Substitutions in an antibody Fv against a Jonquetella copper chaperone

The target, a copper chaperone from Jonquetella (residues unprefixed): MGKRVYDVPDMHCEHCKKKIAAALKAAGAGFFGCKVSLEERTVTVSKDEIDVPKVLADTGYTATLRQA

The starting Fv (heavy chain H:, light chain L:, each numbered sequentially): VH: QVQLKQSGAELMKPGASVKISCKATGYTFTDYYIEWVKQRPGHGLEWIGEIYPGSGYINYNEKFKGKATLTADTSSNTAYMQLSSLTSEDSAVYYCAREGESDDDYYFSGGMRFWGQGTSVTVSS VL: DIQLTQSPASLSASVGETVTITCRASGNVNNWLAWYQQKQGKSPQLLVYNANNLADGVPSRFSGSGSGTQYSLKINSLQPEDFGNYYCQHYFSRPATFGGGTKLELK

Backbone model:
Amino acid sequence: MGKRVYDVPDMHCEHCKKKIAAALKAAGAGFFGCKVSLEERTVTVSKDEIDVPKVLADTGYTATLRQA
Amino acid sequence: QVQLKQSGAELMKPGASVKISCKATGYTFTDYYIEWVKQRPGHGLEWIGEIYPGSGYINYNEKFKGKATLTADTSSNTAYMQLSSLTSEDSAVYYCAREGESDDDYYFSGGMRFWGQGTSVTVSS
Amino acid sequence: DIQLTQSPASLSASVGETVTITCRASGNVNNWLAWYQQKQGKSPQLLVYNANNLADGVPSRFSGSGSGTQYSLKINSLQPEDFGNYYCQHYFSRPATFGGGTKLELK
């Protein structure tokens, strides 16, 4: 089991980061391994945790799984 | 100042149910997960599950599905855990804890940052 | 489930000594690991989160390190208030689990 990293190019400010973080929390992120990085423009989750593309699309952002 | 105040100790009979409260003050209740932990002497610490009061999202450790039921009341800023069909195995101290946060942008989770004082549940014969 | 094995199970040390407690995970937890201190009769208190980040208000003599499956908590220059129980915990995947604990006693 590994982590999954998503590129989120539309996350370009603190407001964007906060909206993305809130949406991920509502979907099950929070205590369990989740990282939202404005500097890297990425979201990182554990493999089994969350459907990041769907959560972010519902919030107005595009997330693309980074290839291994 | 973040505080979690739990309800008092409970002495219960086998087969009964008990509901433990965890009242939160000092922060926005709907913004953070509440985690629940069981501690028995000789058995260490066990994660029971979590609830996000903002959306009602709940996640249980499989070992506690059917035993524990988590709820939250956003009008009173109180999380609850109900334990059903009590047995001596349920005698323990139970904690609620709020997730932490990172000041930098690297992680949501900051472990279990703020802890309630614990609620002792004793199940007699 | 990912299991955490702490060592040592107990440790006696004197004020001023430096000690290291280890936590080995049965699978990679990707630095989603915390350390807690629990004194007799009290709730656990967070020391370190995400492997190496010191929680607010925790003295700098505490530090966490490690990656993958191997993690450590180091306490430099032990103080009288440092004696008690220490637990590691991962939150990489469900369920979160705790190590078995390390009891740190005054020699």
């Amino acid at each position: 089991m590994g982590k999954r990293v998503y590129d989120v190019p539309d996350m370009h400010c603190e407001h964007c980061k906060k909206k993305i973080a809130a949406a991920l929390k509502a979907a099950g992120a929070g205590f369990f391994g989740c990282k939202v990085s404005l500097e890297e423009r990425t979201v990182t989750v554990s493999k089994d945790e969350i459907d990041v593309p769907k959560v972010l699309a519902d919030t107005g952002y595009t997330a693309t799984l980074r290839q291994a | 100042q973040v505080q979690l105040k739990q309800s008092g100790a409970e002495l219960m009979k086998p087969g009964a149910s008990v509901k433990i409260s965890c009242k939160a003050t000092g922060y926005t209740f709907t913004d953070y997960y509440i985690e629940w932990v069981k501690q028995r002497p000789g058995h260490g610490l066990e994660w029971i599950g979590e609830i996000y009061p903002g959306s009602g999202y709940i996640n249980y450790n499989e070992k506690f599905k059917g035993k524990a039921t988590l709820t939250a009341d956003t009008s009173s800023n109180t999380a609850y855990m109900q334990l059903s069909s009590l047995t001596s195995e349920d005698s323990a101290v139970y904690y609620c804890a709020r997730e932490g946060e990172s000041d930098d942008d690297y992680y949501f989770s900051g472990g279990m940052r703020f802890w309630g004082q614990g609620t002792s549940v004793t199940v007699s014969s | 489930d990912i299991q955490l094995t702490q060592s040592p199970a107990s440790l006696s040390a004197s004020v001023g000594e430096t000690v290291t407690i280890t936590c080995r995970a049965s699978g990679n937890v990707n630095n989603w690991l915390a350390w807690y201190q629990q004194k007799q009769g009290k709730s656990p208190q967070l020391l370190v989160y995400n492997a190496n980040n010191l929680a607010d208000g925790v003295p700098s003599r505490f530090s966490g390190s490690g990656s993958g499956t191997q993690y450590s908590l180091k306490i430099n220059s032990l103080q009288p208030e440092d004696f008690g129980n220490y637990y590691c915990q991962h939150y990489f995947s469900r369920p979160a689990t705790f190590g078995g604990g390390t009891k740190l006693e005054l020699k």

All structures and binding effects described here were predicted by computation, not measured.

1. H:Y52→F and L:F92→L replaced a tyrosine lying against K25 and A26 and a phenylalanine touching G2 and S46. Predicted binding was essentially unchanged, and the starting Fv remained the template. H:F52 kept both contacts and L:L92 its backbone hydrogen bond to S46, suggesting that neither the hydroxyl nor the light-chain ring was essential.

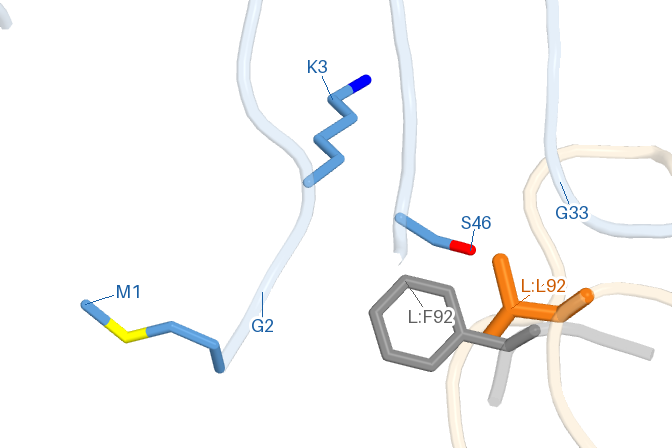
L:F92→L near G2 and S46, with the old side chain gray, the new one orange and target residues blue. Here and below, any dashes link polar atoms that lie close in one sampled model; the text counts only contacts that most of the models share.

2. H:Y106→N and H:F108→I replaced two CDR-H3 aromatics, the first touching K35, the second A21, A29, G30, C34 and V36. Introducing them raised predicted affinity, and both entered the template. H:N106 made little contact, while H:I108 nestled among A21, L24, K25, G30, C34 and V36. A branched aliphatic chain may have fitted this largely nonpolar patch better.

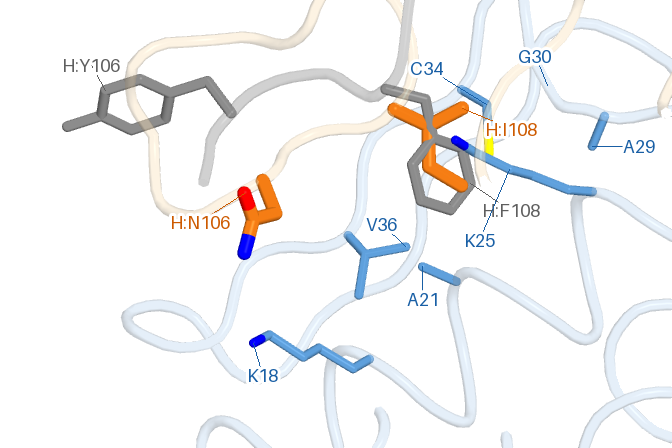
H:F108→I and H:Y106→N near A21, K25, C34 and V36.

3. H:E50→Y and H:Y107→L altered residues resting on F32 and K35, respectively. The predicted result was much poorer binding, and the template stood. H:Y50 reached G28, F31 and F32, and H:L107 turned toward A21 and L24. These gains perhaps failed to offset lost hydrogen bonds from H:E99 and H:S109 to the backbone around F31.

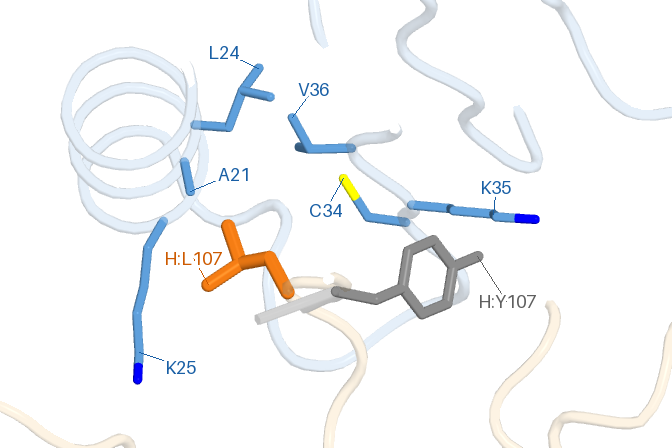
H:Y107→L near A21, L24 and K35.

4. H:Y33→G removed a ring that lay on K25 and G30 and hydrogen-bonded to the K25 backbone, while L:F92→Y altered one touching G2 and S46. Carrying both, the Fv formed a far weaker modelled interaction than the template. L:Y92 added a bond to the K3 backbone, but H:G33 had no stable contact, probably the costlier change.

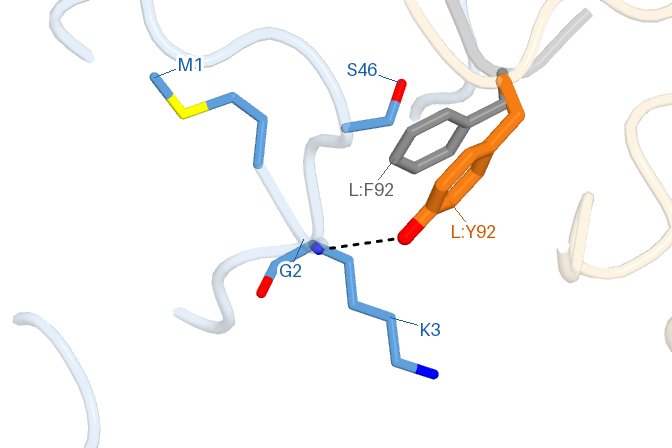
L:F92→Y near G2, K3 and S46.

5. H:I108→W enlarged the residue in the patch around A21 and V36, and L:W32→S removed a ring covering G33 and C34. Predicted binding was reduced, and neither was kept. H:W108 touched only K25 and C34, L:S32 fell out of contact, and H:S109 lost bonds to G30 and C34. Excess bulk at one site, too little at the other, or both could have been responsible.

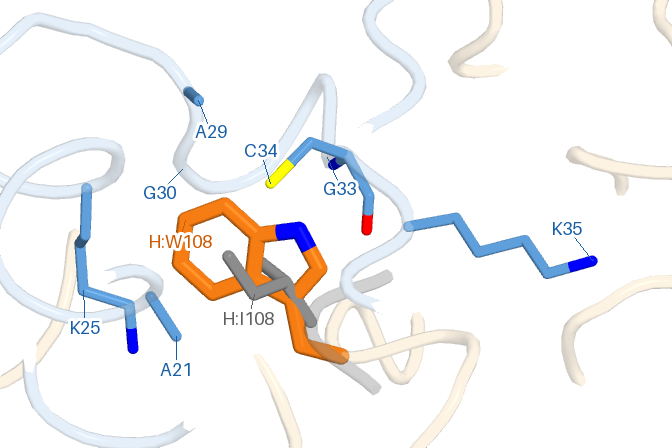
H:I108→W near A21, K25 and C34.

6. H:Y57→M and L:A96→H replaced a tyrosine against A27 and G28 and an alanine against F32. Introducing them lowered predicted affinity, leaving the template in place. Methionine preserved the contacts, but histidine shifted to F31, and F32 parted from H:W47 and H:E50. The larger light-chain residue may have crowded the target's paired phenylalanines.

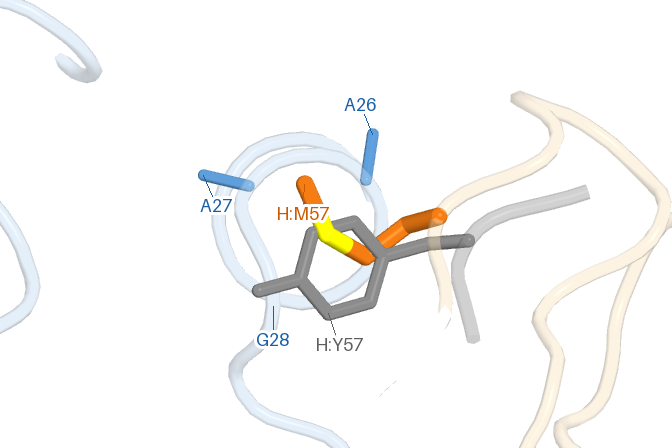
H:Y57→M near A26, A27 and G28.

7. H:E99→Y replaced a glutamate that formed a salt bridge with K25 and a hydrogen bond to the F31 backbone; L:A96→M lengthened the alanine beside F32. The prediction was much poorer binding, and both were dropped. No reliable bound arrangement emerged, so lost charge pairing and crowding remained conjectures.

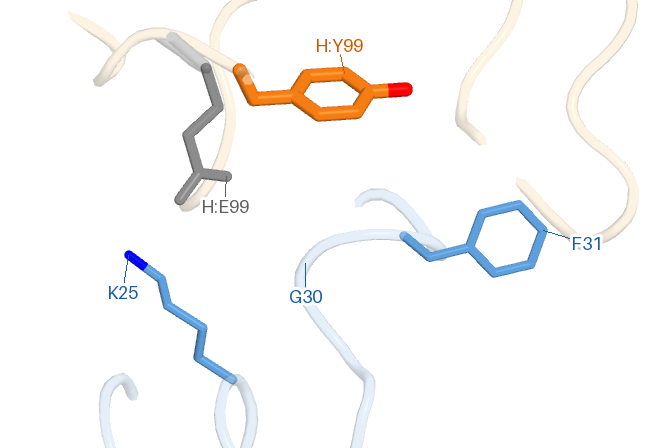
H:E99→Y with target residues K25, G30 and F31.

8. H:Y107→R and L:R94→E changed residues touching K35 and F32, respectively. With this pair, the modelled interaction was stronger than the template's, and both were carried forward. L:E94 still met F32 and formed a salt bridge with K47, as did H:E50. Pairing that lysine plausibly outweighed the like charges now facing each other, L:E94 with E49 and H:R107 with K35, though neither substitution was tested alone.

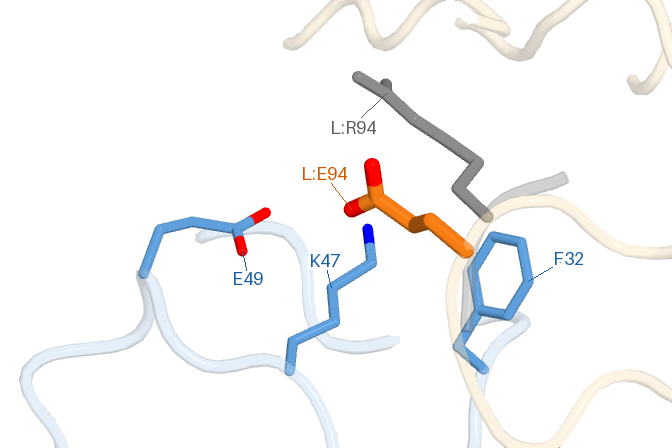
L:R94→E near F32, K47 and E49.

9. H:E99→A removed the carboxylate paired with K25, and L:S93→W enlarged a serine that only grazed F32 and S46. Computed binding was reduced, and the template was retained. Alanine touched F31, and tryptophan reached M1 and G2. The added packing apparently did not repay the loss of the K25 salt bridge and of that between H:E50 and K47.

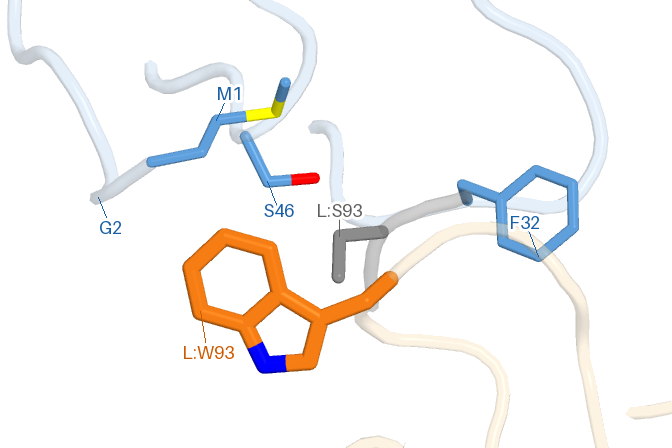
L:S93→W near M1, G2, F32 and S46.

10. H:D105→N and H:R107→D changed an aspartate that brushed K35 and an arginine lying against it. Introducing them left predicted affinity about level, and neither was adopted. The H:N105 backbone bonded to K17, while H:D107 touched K35 without a salt bridge. Charge at H:107 seemed to matter little, although compensating effects were possible.

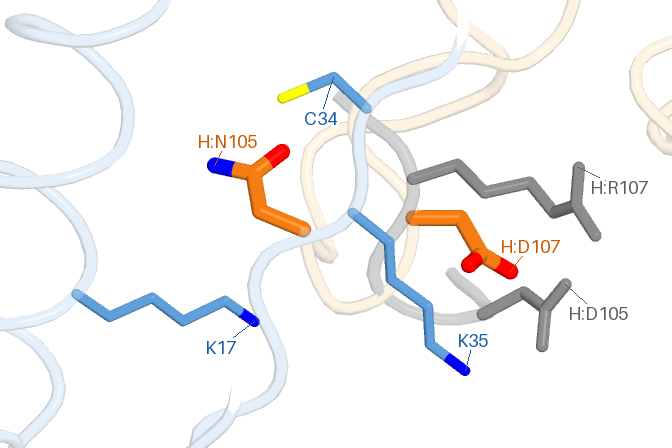
H:R107→D and H:D105→N near K17, C34 and K35.

11. H:E35→W replaced a glutamate against F31; L:F92→Y altered a residue touching K3 and S46, with backbone bonds to G33 and S46. The net prediction was poorer binding, and the template stayed. H:W35 still met F31, whereas L:Y92 held only S46, and L:N30 lost its bond to K3. Either added bulk beside F31 or the loosened light-chain contacts might explain the decline.

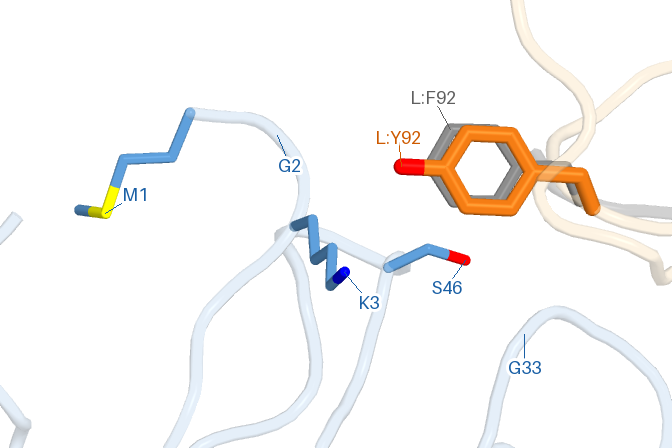
L:F92→Y near K3, G33 and S46.

12. H:I34→T changed a residue without stable target contact, and H:Y57→F trimmed a tyrosine that lay on A27 and G28 and hydrogen-bonded to K47 and E49. Carrying both, the Fv formed a stronger predicted interaction and became the template. H:F57 kept the packing without those bonds, and H:T34 stayed out of contact. The direct contacts did not explain the gain; new contacts from H:Y33 and H:E50 to G30 hinted at an indirect adjustment.

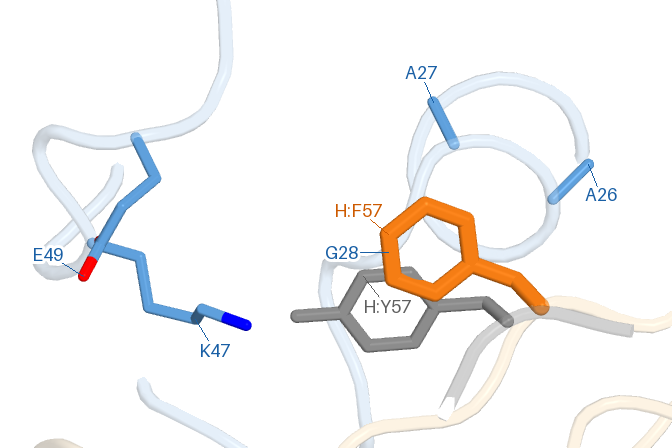
H:Y57→F near A27, G28, K47 and E49.

13. H:G111→T and L:P95→K replaced residues that scarcely reached F31 and F32, respectively. Predicted binding was greatly reduced, and both were discarded. The complex could not be modelled with confidence. Since glycine and proline have distinctive backbone preferences, either substitution may have distorted a loop around the phenylalanines.

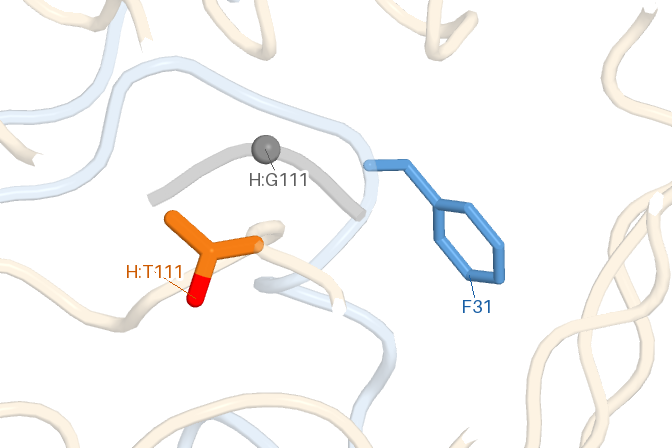
H:G111→T with target residue F31.

14. H:N106→H altered a residue against V36 and S37, and H:I108→Y one against A21, K25, C34 and V36. Introducing them lowered computed affinity, and the template stood. Histidine bonded to S37 but lost the backbone pairing with V36, while tyrosine touched only K35. As with tryptophan, a large ring at H:108 appeared to suit the nonpolar patch poorly.

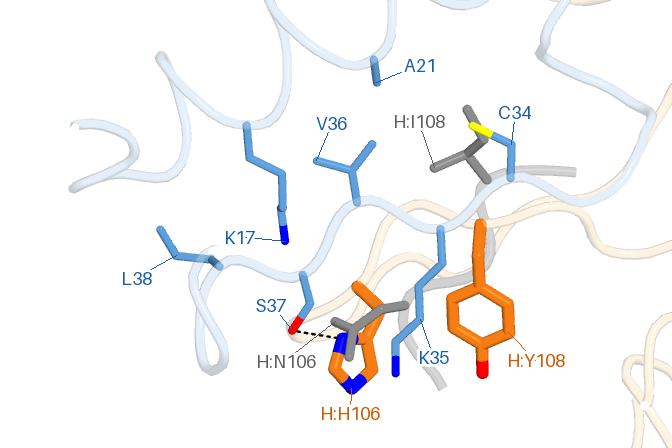
H:I108→Y and H:N106→H near A21, C34, K35, V36 and S37.

15. H:Y52→E replaced the ring on K25 and A26, and L:E94→I the glutamate that touched F32 and paired with K47. The predicted result was far poorer binding, so neither was kept. H:E52 touched K25 without a salt bridge and lost A26; L:I94 kept its packing but could not pair with K47. Losing the ring and losing the charge pair may both have contributed.

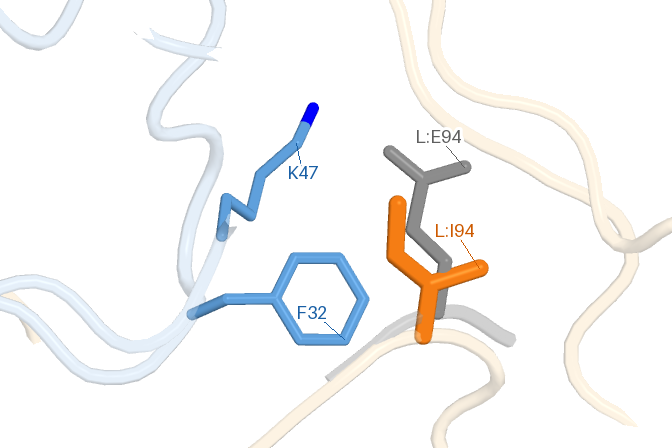
L:E94→I near F32 and K47.

16. H:E99→N neutralized the partner of K25, which also touched F31; L:F92→R replaced a residue contacting M1, G33 and S46. With both, the modelled interaction was weaker than that of the template, which was retained. Asparagine kept only F31, and arginine made only marginal contact. H:E101 took over the pairing with K25, apparently without making up for the combined losses.

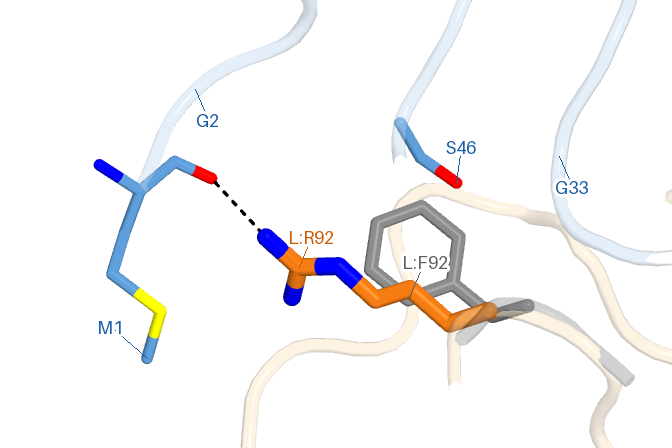
L:F92→R near M1, G33 and S46.

17. H:Y33→S shortened the tyrosine that covered K25 and G30 and bonded to their backbones, while H:S109→R lengthened a serine bonded to the F31 backbone. Predicted binding fell sharply, and neither was adopted. H:R109 touched F31 and bonded to the G30 backbone, but H:S33 made no lasting contact. As in variant 4, loss of the tyrosine was a likely, though not isolated, cause.

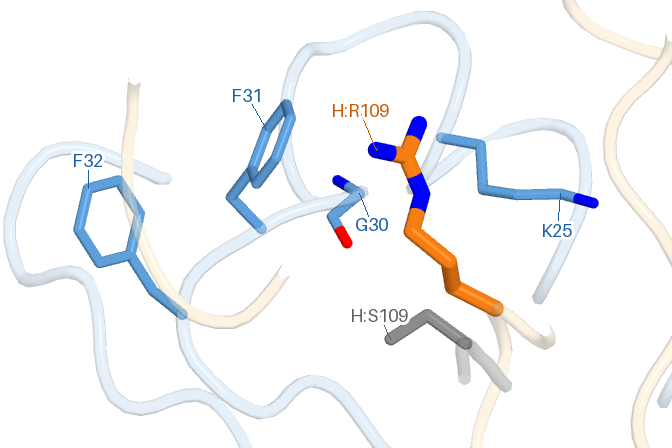
H:S109→R near G30, F31 and F32.

The best design was variant 12, predicted to bind far better than the starting Fv. It carried H:I34→T, H:Y57→F, H:Y106→N, H:Y107→R, H:F108→I and L:R94→E.

Its sequence: VH: QVQLKQSGAELMKPGASVKISCKATGYTFTDYYTEWVKQRPGHGLEWIGEIYPGSGFINYNEKFKGKATLTADTSSNTAYMQLSSLTSEDSAVYYCAREGESDDDNRISGGMRFWGQGTSVTVSS VL: DIQLTQSPASLSASVGETVTITCRASGNVNNWLAWYQQKQGKSPQLLVYNANNLADGVPSRFSGSGSGTQYSLKINSLQPEDFGNYYCQHYFSEPATFGGGTKLELK

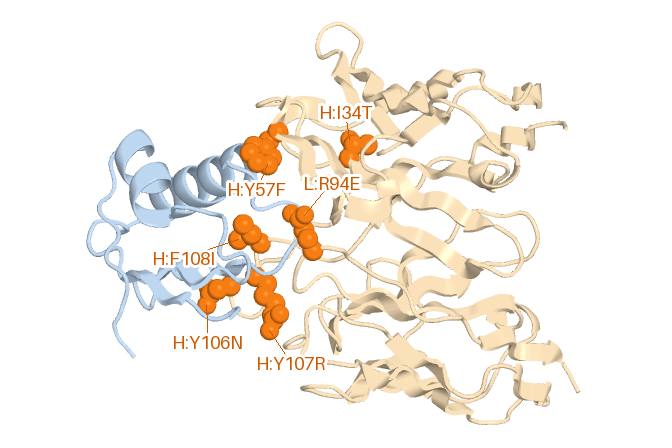
The final complex, with the target pale blue, the binder pale orange and side chains that differ from the start as orange spheres.

The predictions favored a binder that enclosed F31 and F32 with H:W47, H:M112, L:Y91 and a small residue at L:96. They favored aromatic rings along K25 to G30, at H:52, H:57 and especially H:33, where tyrosine also bonded to the target backbone. A branched aliphatic residue at H:108 suited the patch around A21, C34 and V36, flanked by small polar residues at H:106 and H:109. Glutamates at H:99 and L:94 paired with K25 and K47, whereas H:107 seemed to tolerate either charge.

Because substitutions came in pairs, the individual preferences remained inferences. With that limit, the predictions argued against removing H:Y33 or either lysine-pairing glutamate, placing large rings at H:108, adding bulk around the target's phenylalanines at H:35, H:50 or L:96, and replacing H:G111 and L:P95 together.